Editing a nanobody against a RelE/ParE family toxin

The starting design was a 124-residue nanobody set against a largely helical face of a bacterial RelE/ParE family toxin, from a type II toxin-antitoxin system. Nothing was measured at the bench: all structures and effects on binding were computed.

Target sequence: MAYKLAIPEHTEHQIDKCISYIVNTLRNPSAASAVLDDIEHAYDLLEETAESFAFCKDPYLQSKGYRKLTLEKHDYVFIYRVDGETVYLAGFFHMLENYRTKL

Starting nanobody: QVQLVESGGGLVQPGGSLRLSCVASGFTSETFNDSSFGWFRQAPGKEREGLSLIGNAGSRFTSYSDSVKGRFTISRDNAKNTVYLQMNSLKPEDTAVYYCVAVVNRGGDVYEYWGQGTQVTVSS

Structure prediction before any mutation:
């Protein structure tokens, strides 16, 4: 099954903030590139099989149809929902964030 | 032999523009396309500062530090194995040596390659 990704501006900004911190504050372009690679791998998984991943456990997020995909190699998550053949990437967060309040 | 060669630096007045180029010599097209690139700068007496990163050729990601966002634009020309930094609205505090960096995957290992830098001076 194939899906199209819809990545809203606020999610793009969340990713940019993450990458900018690693490049600019940590001065580590290799780590930044590795996180980008992991993000792109997550995009591939979502485009192929977005409905294979679990709904969020939080009842509020689950009621809105939100699912969670954790990056394979880094402590970040995408929160997303599927609408037909479209995957809407609602947010990008560190795993320890209280992202319920930010959606 | 892989090397990055920056060019396009020089003297410019405040408010002016420069475009820096970074030619990735010794890269195959495949290696260049799979690589991420960034720009850093270092002013005298200061720590090296990360400015921007551009993802591999299949990526749509660019990132910028707050100090340059809206003024600087990173881009790549995959046909020429070249990365650019378009610098607009230049300020005296942009005076620095500017470095290109490549992050290269080879056989599962990650390598960083740095250019030798190009001087940018913003002064009346």
């Amino acid at each position: 099954m194939a899906y199209k990704l819809a990545i809203p501006e606020h999610t793009e900004h969340q990713i940019d903030k993450c990458i900018s911190y690693i490049v600019n504050t940590l001065r580590n372009p290799s780590a930044a590139s590795a996180v980008l690679d992991d993000i792109e791998h997550a995009y591939d998984l979502l485009e192929e099989t977005a409905e294979s991943f679990a709904f969020c456990k939080d009842p509020y997020l689950q009621s809105k149809g939100y699912r969670k995909l954790t990056l394979e190699k880094h402590d970040y998550v995408f929160i997303y929902r599927v609408d037909g053949e479209t995957v809407y990437l609602a947010g990008f967060f560190h795993m320890l964030e209280n992202y319920r309040t930010k959606l | 032999q892989v090397q990055l060669v920056e060019s396009g630096g020089g003297l410019v007045q405040p408010g002016g523009s420069l475009r820096l180029s970074c030619v990735a010599s010794g890269f195959t097209s495949e290696t260049f396309n799979d690589s991420s690139f960034g720009w850093f700068r270092q002013a005298p007496g200061k720590e090296r500062e990360g400015l921007s990163l551009i993802g591999n050729a299949g990526s749509r990601f660019t990132s910028y530090s707050d100090s340059v966002k809206g003024r600087f634009t990173i881009s790549r020309d995959n046909a020429k194995n070249t990365v650019y930094l378009q610098m607009n609205s230049l300020k005296p505090e942009d005076t620095a040596v500017y470095y290109c960096v490549a992050v290269v995957n080879r056989g599962g290992d990650v390598y960083e390659y740095w250019g030798q830098g190009t001087q940018v001076t913003v002064s009346s």

Numbering runs sequentially along each chain, with no antibody scheme. The binder's framework did much of the touching: Phe40 lay against target Val23, Arg27 and Pro29, while Glu47 and Lys69 formed salt bridges with target Arg27 and Asp16. In CDR1, Ser36 hydrogen-bonded to target Ser33. CDR2 met target Glu40 and a hydrophobic stretch including Ala32 and Leu36, and CDR3 covered target Pro29, Ser30 and Ser33. Each trial was made on the best design so far, called the baseline.

1. V103N replaced a CDR3 valine that rested against target Pro29, Ser30 and Ser33. This edit in the binder was predicted to weaken binding greatly. No reliable arrangement of the complex emerged, so there were no new contacts to read. Asparagine is close to valine in size, but burying its amide without hydrogen-bond partners would probably be costly.

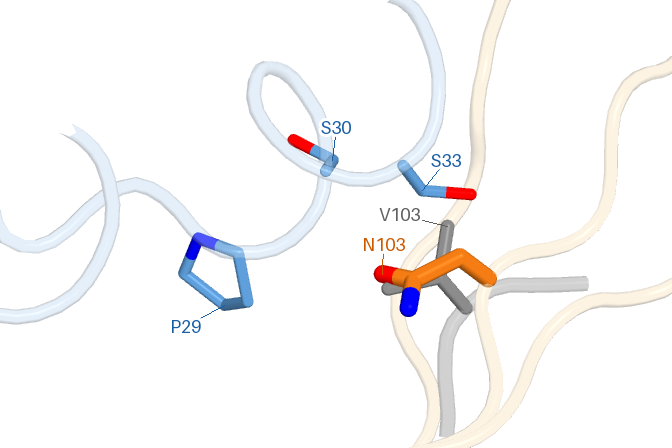
V103N beside target Pro29, Ser30 and Ser33, with the old side chain gray, the new one orange and target residues blue. Here and below, any dashes link polar atoms that lie close in one sampled model; the text follows the consensus of the predictions, so the two can differ.

2. N56R changed a CDR2 asparagine that hydrogen-bonded to target Glu40. The modelled complex stayed about as stable as before, and the edit was not kept. Arg56 formed a salt bridge with target Asp37 instead, and binder Ser63 gained a hydrogen bond to target Ser20. Swapping one acidic partner for another seemed an even trade.

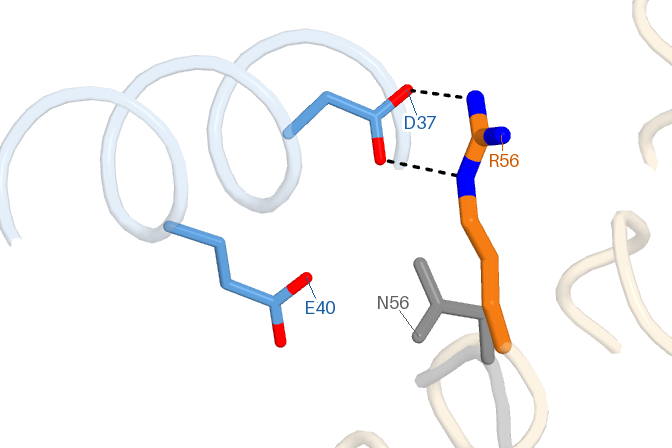
N56R with target Asp37 and Glu40.

3. F61T removed a CDR2 ring that lay against target Ile15, Leu36 and Tyr43. Recognition of the target was expected to continue essentially unaltered, so the baseline stood. Thr61 retained only Leu36. Nearby, binder Leu53 reached target Leu36, and binder Ser59 and Arg60 engaged target Glu40 as Asn56 let go. Those adjustments may have made up for the missing ring.

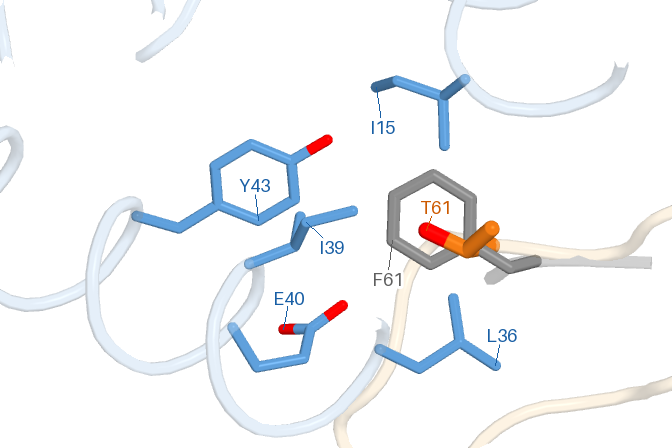
F61T among target Ile15, Leu36, Ile39, Glu40 and Tyr43.

4. V110H altered a CDR3 valine that only grazed target Ser30. With it, the binder's predicted hold tightened, and this became the baseline. His110 lay against target Ser33 and Ala34 and hydrogen-bonded to Asp37. The longer, polar side chain apparently reached a part of the helix that valine could not.

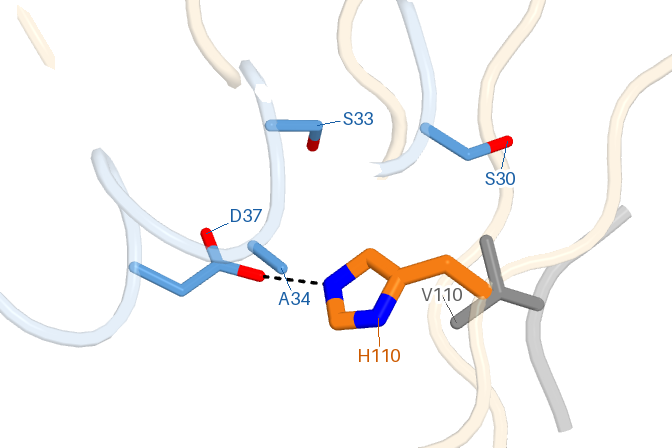
V110H with target Ser30, Ser33, Ala34 and Asp37.

5. H110K put lysine in place of that histidine, beside target Ser33, Ala34 and Asp37. The edit left computed binding about as it was, and histidine stayed. Lys110 covered the same residues, with a hydrogen bond to Ser33 and a salt bridge to Asp37, but binder Asn105 lost its own hydrogen bond to Asp37. Gain and loss plausibly cancelled.

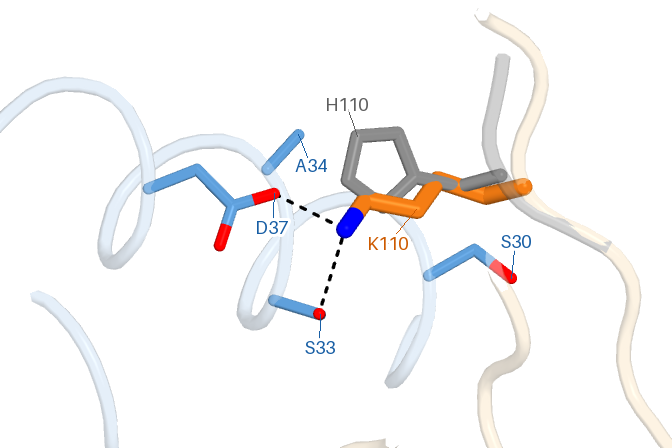
H110K with target Ser30, Ser33, Ala34 and Asp37.

6. N105R+H110K+E112V reworked CDR3, where Asn105 and His110 hydrogen-bonded to target Asp37, and Glu112 touched target Pro29 and bonded to the backbone and side chain of Ser30. Owing to these edits, the modelled complex weakened sharply. Arg105 hardly reached Asp37, Lys110 behaved as before, and Val112 touched Ser30 without hydrogen bonds. Since H110K alone had been neutral, the lost polar contacts at 105 and 112 were the likelier causes, though their shares could not be separated.

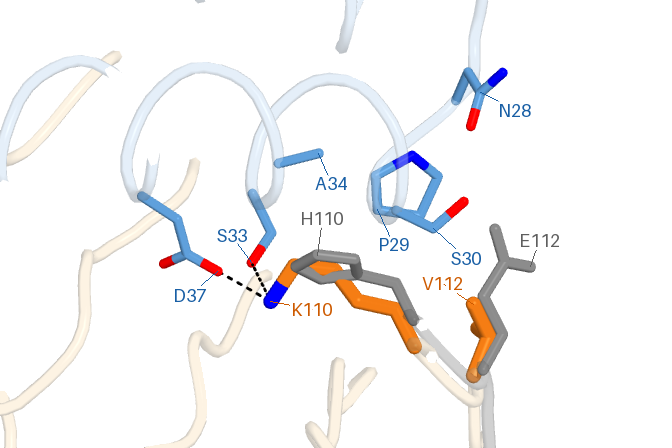
The H110K+E112V edits near target Pro29, Ser30, Ser33 and Asp37.

7. N56Y replaced the CDR2 asparagine, which in this baseline only brushed target Asp37 and Glu40. Recognition was predicted to deteriorate, and the edit was dropped. Tyr56 leaned on Glu40, while binder Phe61 lost touch with target Asp16 and binder His110 with target Ser33. A bulky, uncharged ring may have disturbed the fit while offering these acids little.

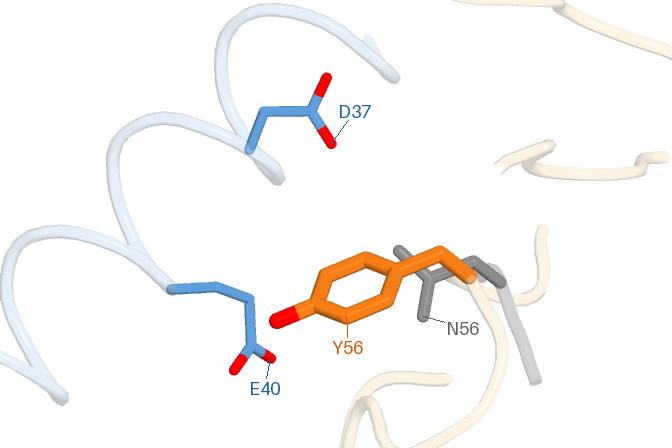
N56Y with target Asp37 and Glu40.

8. N56R+F61T+V103I spanned CDR2 and CDR3. Asn56 had skimmed target Asp37 and Glu40, Phe61 had contacted target Ile15, Asp16, Ile19 and Leu36, and Val103 had covered target Pro29, Ser30 and Ser33. With these edits, the computed hold tightened, and all were carried forward. Arg56 formed a salt bridge with Asp37, Thr61 settled against target Leu36, Ile39, Glu40 and Tyr43, and Ile103 kept valine's partners. N56R and F61T had each been neutral in the starting design, so the gain could have come from isoleucine, from the edits cooperating, or both.

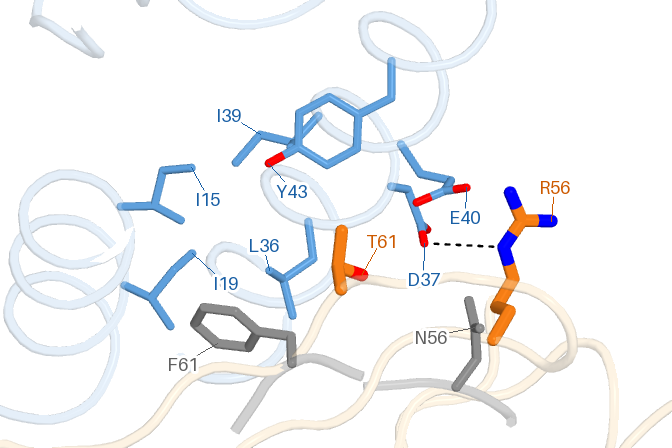
The N56R+F61T edits near target Leu36, Asp37, Ile39, Glu40 and Tyr43.

9. R60Y changed a CDR2 arginine that formed salt bridges with target Glu40, Asp44 and Glu47, lay along Tyr43, and also made a backbone hydrogen bond with Glu40. This edit weakened predicted binding severely. Tyr60 kept Tyr43 and hydrogen-bonded to target Glu47, but the salt bridges disappeared, as did the one between binder Arg56 and target Asp37. The acidic patch seemed to need a positive charge.

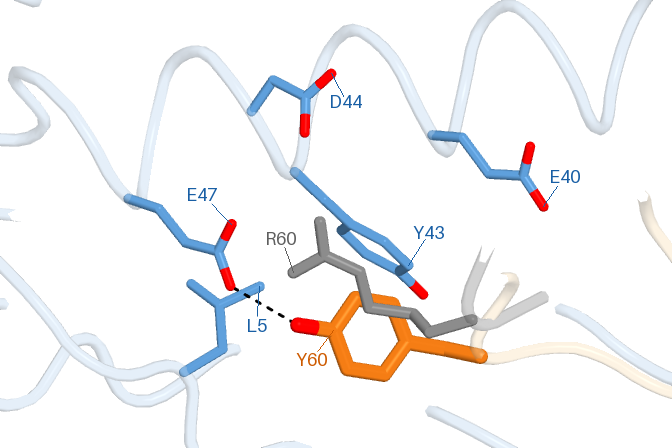
R60Y with target Glu40, Tyr43, Asp44 and Glu47.

10. R60L put leucine in place of the same arginine, facing target Glu40, Tyr43, Asp44 and Glu47. The modelled complex became far weaker as a result, so Arg60 remained. Leu60 made only glancing contact with target Ile7 and Glu40, and binder Ser59 and Thr61 no longer nestled against Glu40. Neither an aromatic nor an aliphatic replacement had served, which again pointed to charge, probably together with reach.

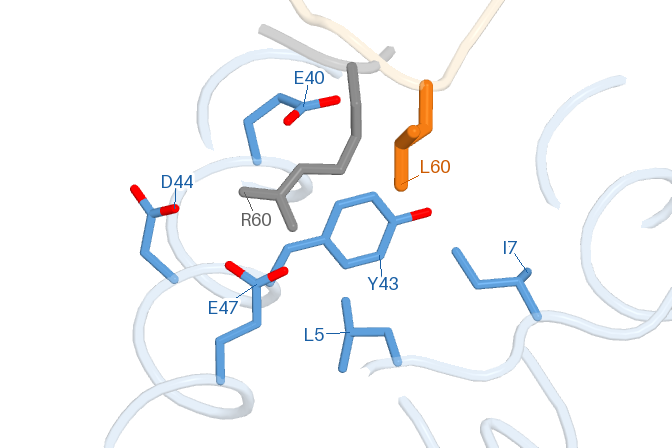
R60L with target Ile7, Glu40, Tyr43, Asp44 and Glu47.

11. L53T+R56K+I103E changed the leucine against target Ala32 and Leu36, the arginine paired with target Asp37, and the isoleucine over target Pro29, Ser30 and Ser33. Recognition was expected to deteriorate drastically. The binder could not be placed with any certainty, and no single edit could be blamed. Still, glutamate at 103 echoed the polar replacement in trial 1, and threonine at 53 would have removed hydrophobic surface as well.

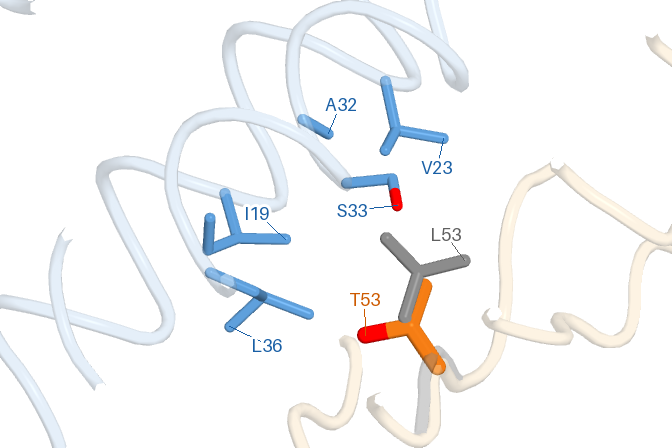
L53T, with the variant laid onto the earlier design's pose, near target Ile19, Val23, Ala32, Ser33 and Leu36.

12. T61F restored the original ring where threonine touched target Leu36, Ile39, Glu40 and Tyr43. With it, the predicted hold loosened, and Thr61 stayed. Phe61 contacted target Ile15, Asp16, Ile19 and Leu36, while binder Leu53 lost Leu36 and binder Arg60 lost its backbone hydrogen bond with Glu40. This isolated a benefit of threonine in this background, perhaps because its small size let the neighboring residues sit well against the helix.

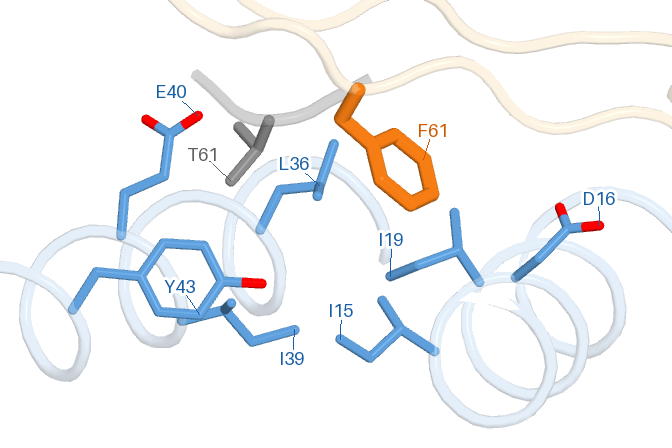
T61F among target Ile15, Asp16, Ile19, Leu36, Glu40 and Tyr43.

13. H110V returned valine to a CDR3 position where histidine by now contacted only target Ser30. This edit in the binder was predicted to strengthen binding, and it entered the baseline. Val110 merely grazed Ser30, so the contacts did not explain the gain. Possibly histidine had been useful while it bonded to target Asp37, and became needless bulk once binder Arg56 took that partner.

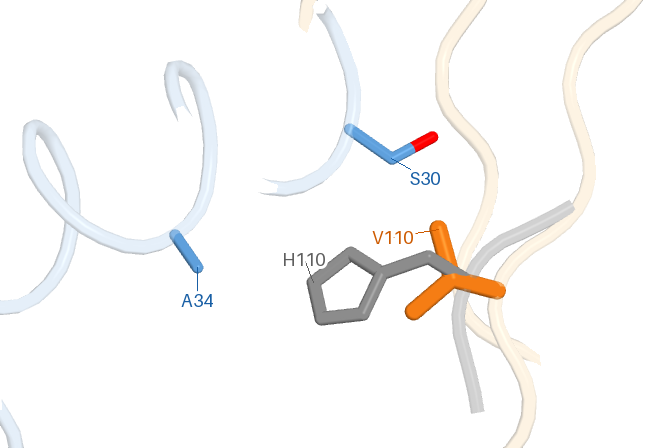
H110V with target Ser30 and Ala34.

14. S59G removed a CDR2 side chain that touched and hydrogen-bonded to target Glu40. The computed complex held together much as before, and the baseline was retained. Gly59 had no lasting contact with the target, and binder Arg60 lost its backbone hydrogen bond with Glu40. Those bonds were apparently dispensable while the arginine's salt bridges remained.

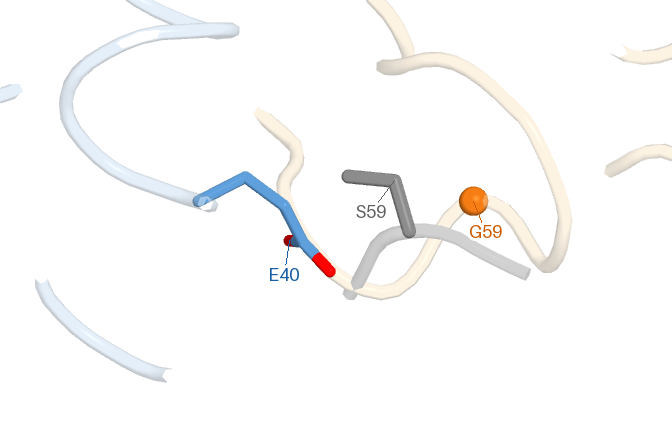
S59G beside target Glu40.

15. L53V shortened the CDR2 leucine lying against target Ala32 and Leu36. Predicted recognition deteriorated steeply, so leucine was kept. Val53 still met Leu36 but no longer reached Ala32. That was a small visible change for so large an effect, although the shorter, beta-branched side chain may have left a gap in a buried hydrophobic patch.

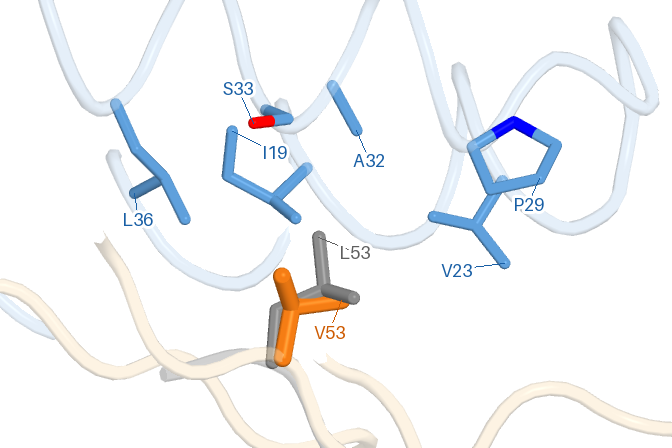
L53V among target Ile19, Val23, Pro29, Ala32, Ser33 and Leu36.

16. E112D trimmed the CDR3 glutamate that touched target Pro29 and hydrogen-bonded to the backbone and side chain of Ser30. With it, the modelled hold was essentially unchanged, and glutamate stayed. Asp112 kept only the bond to the Ser30 side chain. Taken with trial 6, this suggested that accepting a hydrogen bond mattered more here than exact length.

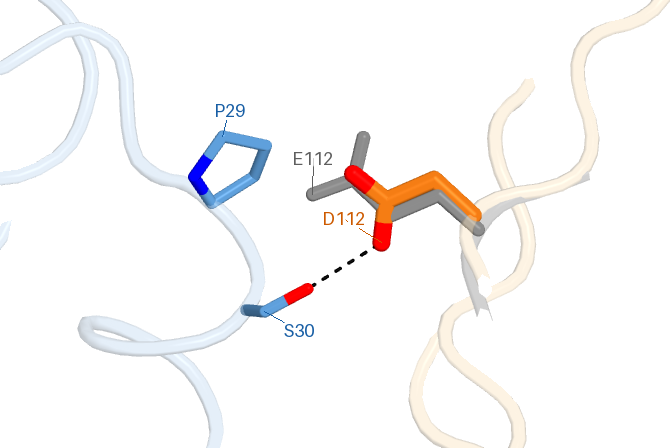
E112D with target Pro29 and Ser30.

17. V110A shrank the CDR3 valine that lightly brushed target Ser30. The edit left predicted binding about where it was and was not adopted. Ala110 brushed Ser30 in the same way, and binder Thr61 picked up target Ile39. In this background, either small side chain seemed adequate at 110.

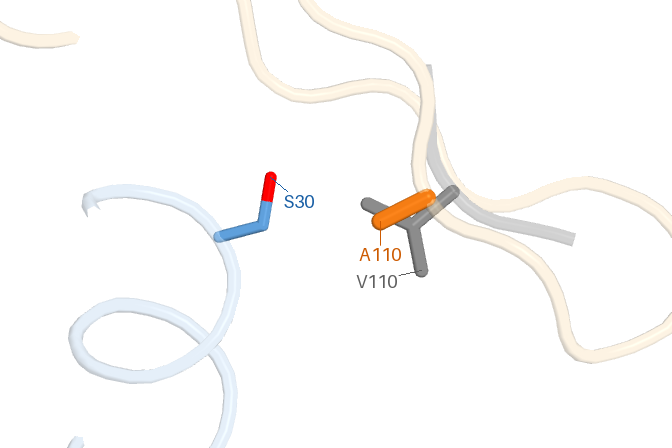
V110A beside target Ser30.

The best design overall came from trial 13 and differed from the start by N56R+F61T+V103I, position 110 having returned to valine. It was predicted to bind far better than the starting nanobody, with a confidently modelled interface.

Final nanobody: QVQLVESGGGLVQPGGSLRLSCVASGFTSETFNDSSFGWFRQAPGKEREGLSLIGRAGSRTTSYSDSVKGRFTISRDNAKNTVYLQMNSLKPEDTAVYYCVAIVNRGGDVYEYWGQGTQVTVSS

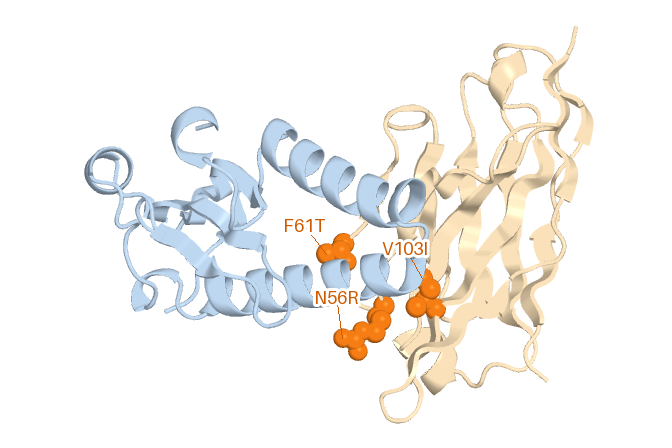
The whole final complex, with the target pale blue, the binder pale orange and the side chains changed by N56R+F61T+V103I as orange spheres.

For this target, the predictions favored positive charge along the acidic side of the helix. Binder Arg60, facing target Glu40, Asp44 and Glu47, was the clearest case. Target Asp37 also seemed to reward a partner, supplied first by binder His110 and later by Arg56, after which a small residue at 110 was preferred. Alongside Arg56 and Ile103, compact Thr61 did better than phenylalanine, although the two had been equivalent at the start.

They also favored well-fitted hydrophobic side chains: binder Leu53 against target Ala32 and Leu36, and isoleucine or valine at 103 over target Pro29, Ser30 and Ser33. Either glutamate or aspartate at binder 112 served target Ser30, while Ser59 could be spared. Framework Phe40, Glu47 and Lys69 still contacted the target in the final design, but were never edited, so their importance went untested. The changes the predictions argued against were removing the charge at 60, shortening 53, making 103 polar, placing tyrosine at 56, and giving up the hydrogen bonds at 105 and 112 together.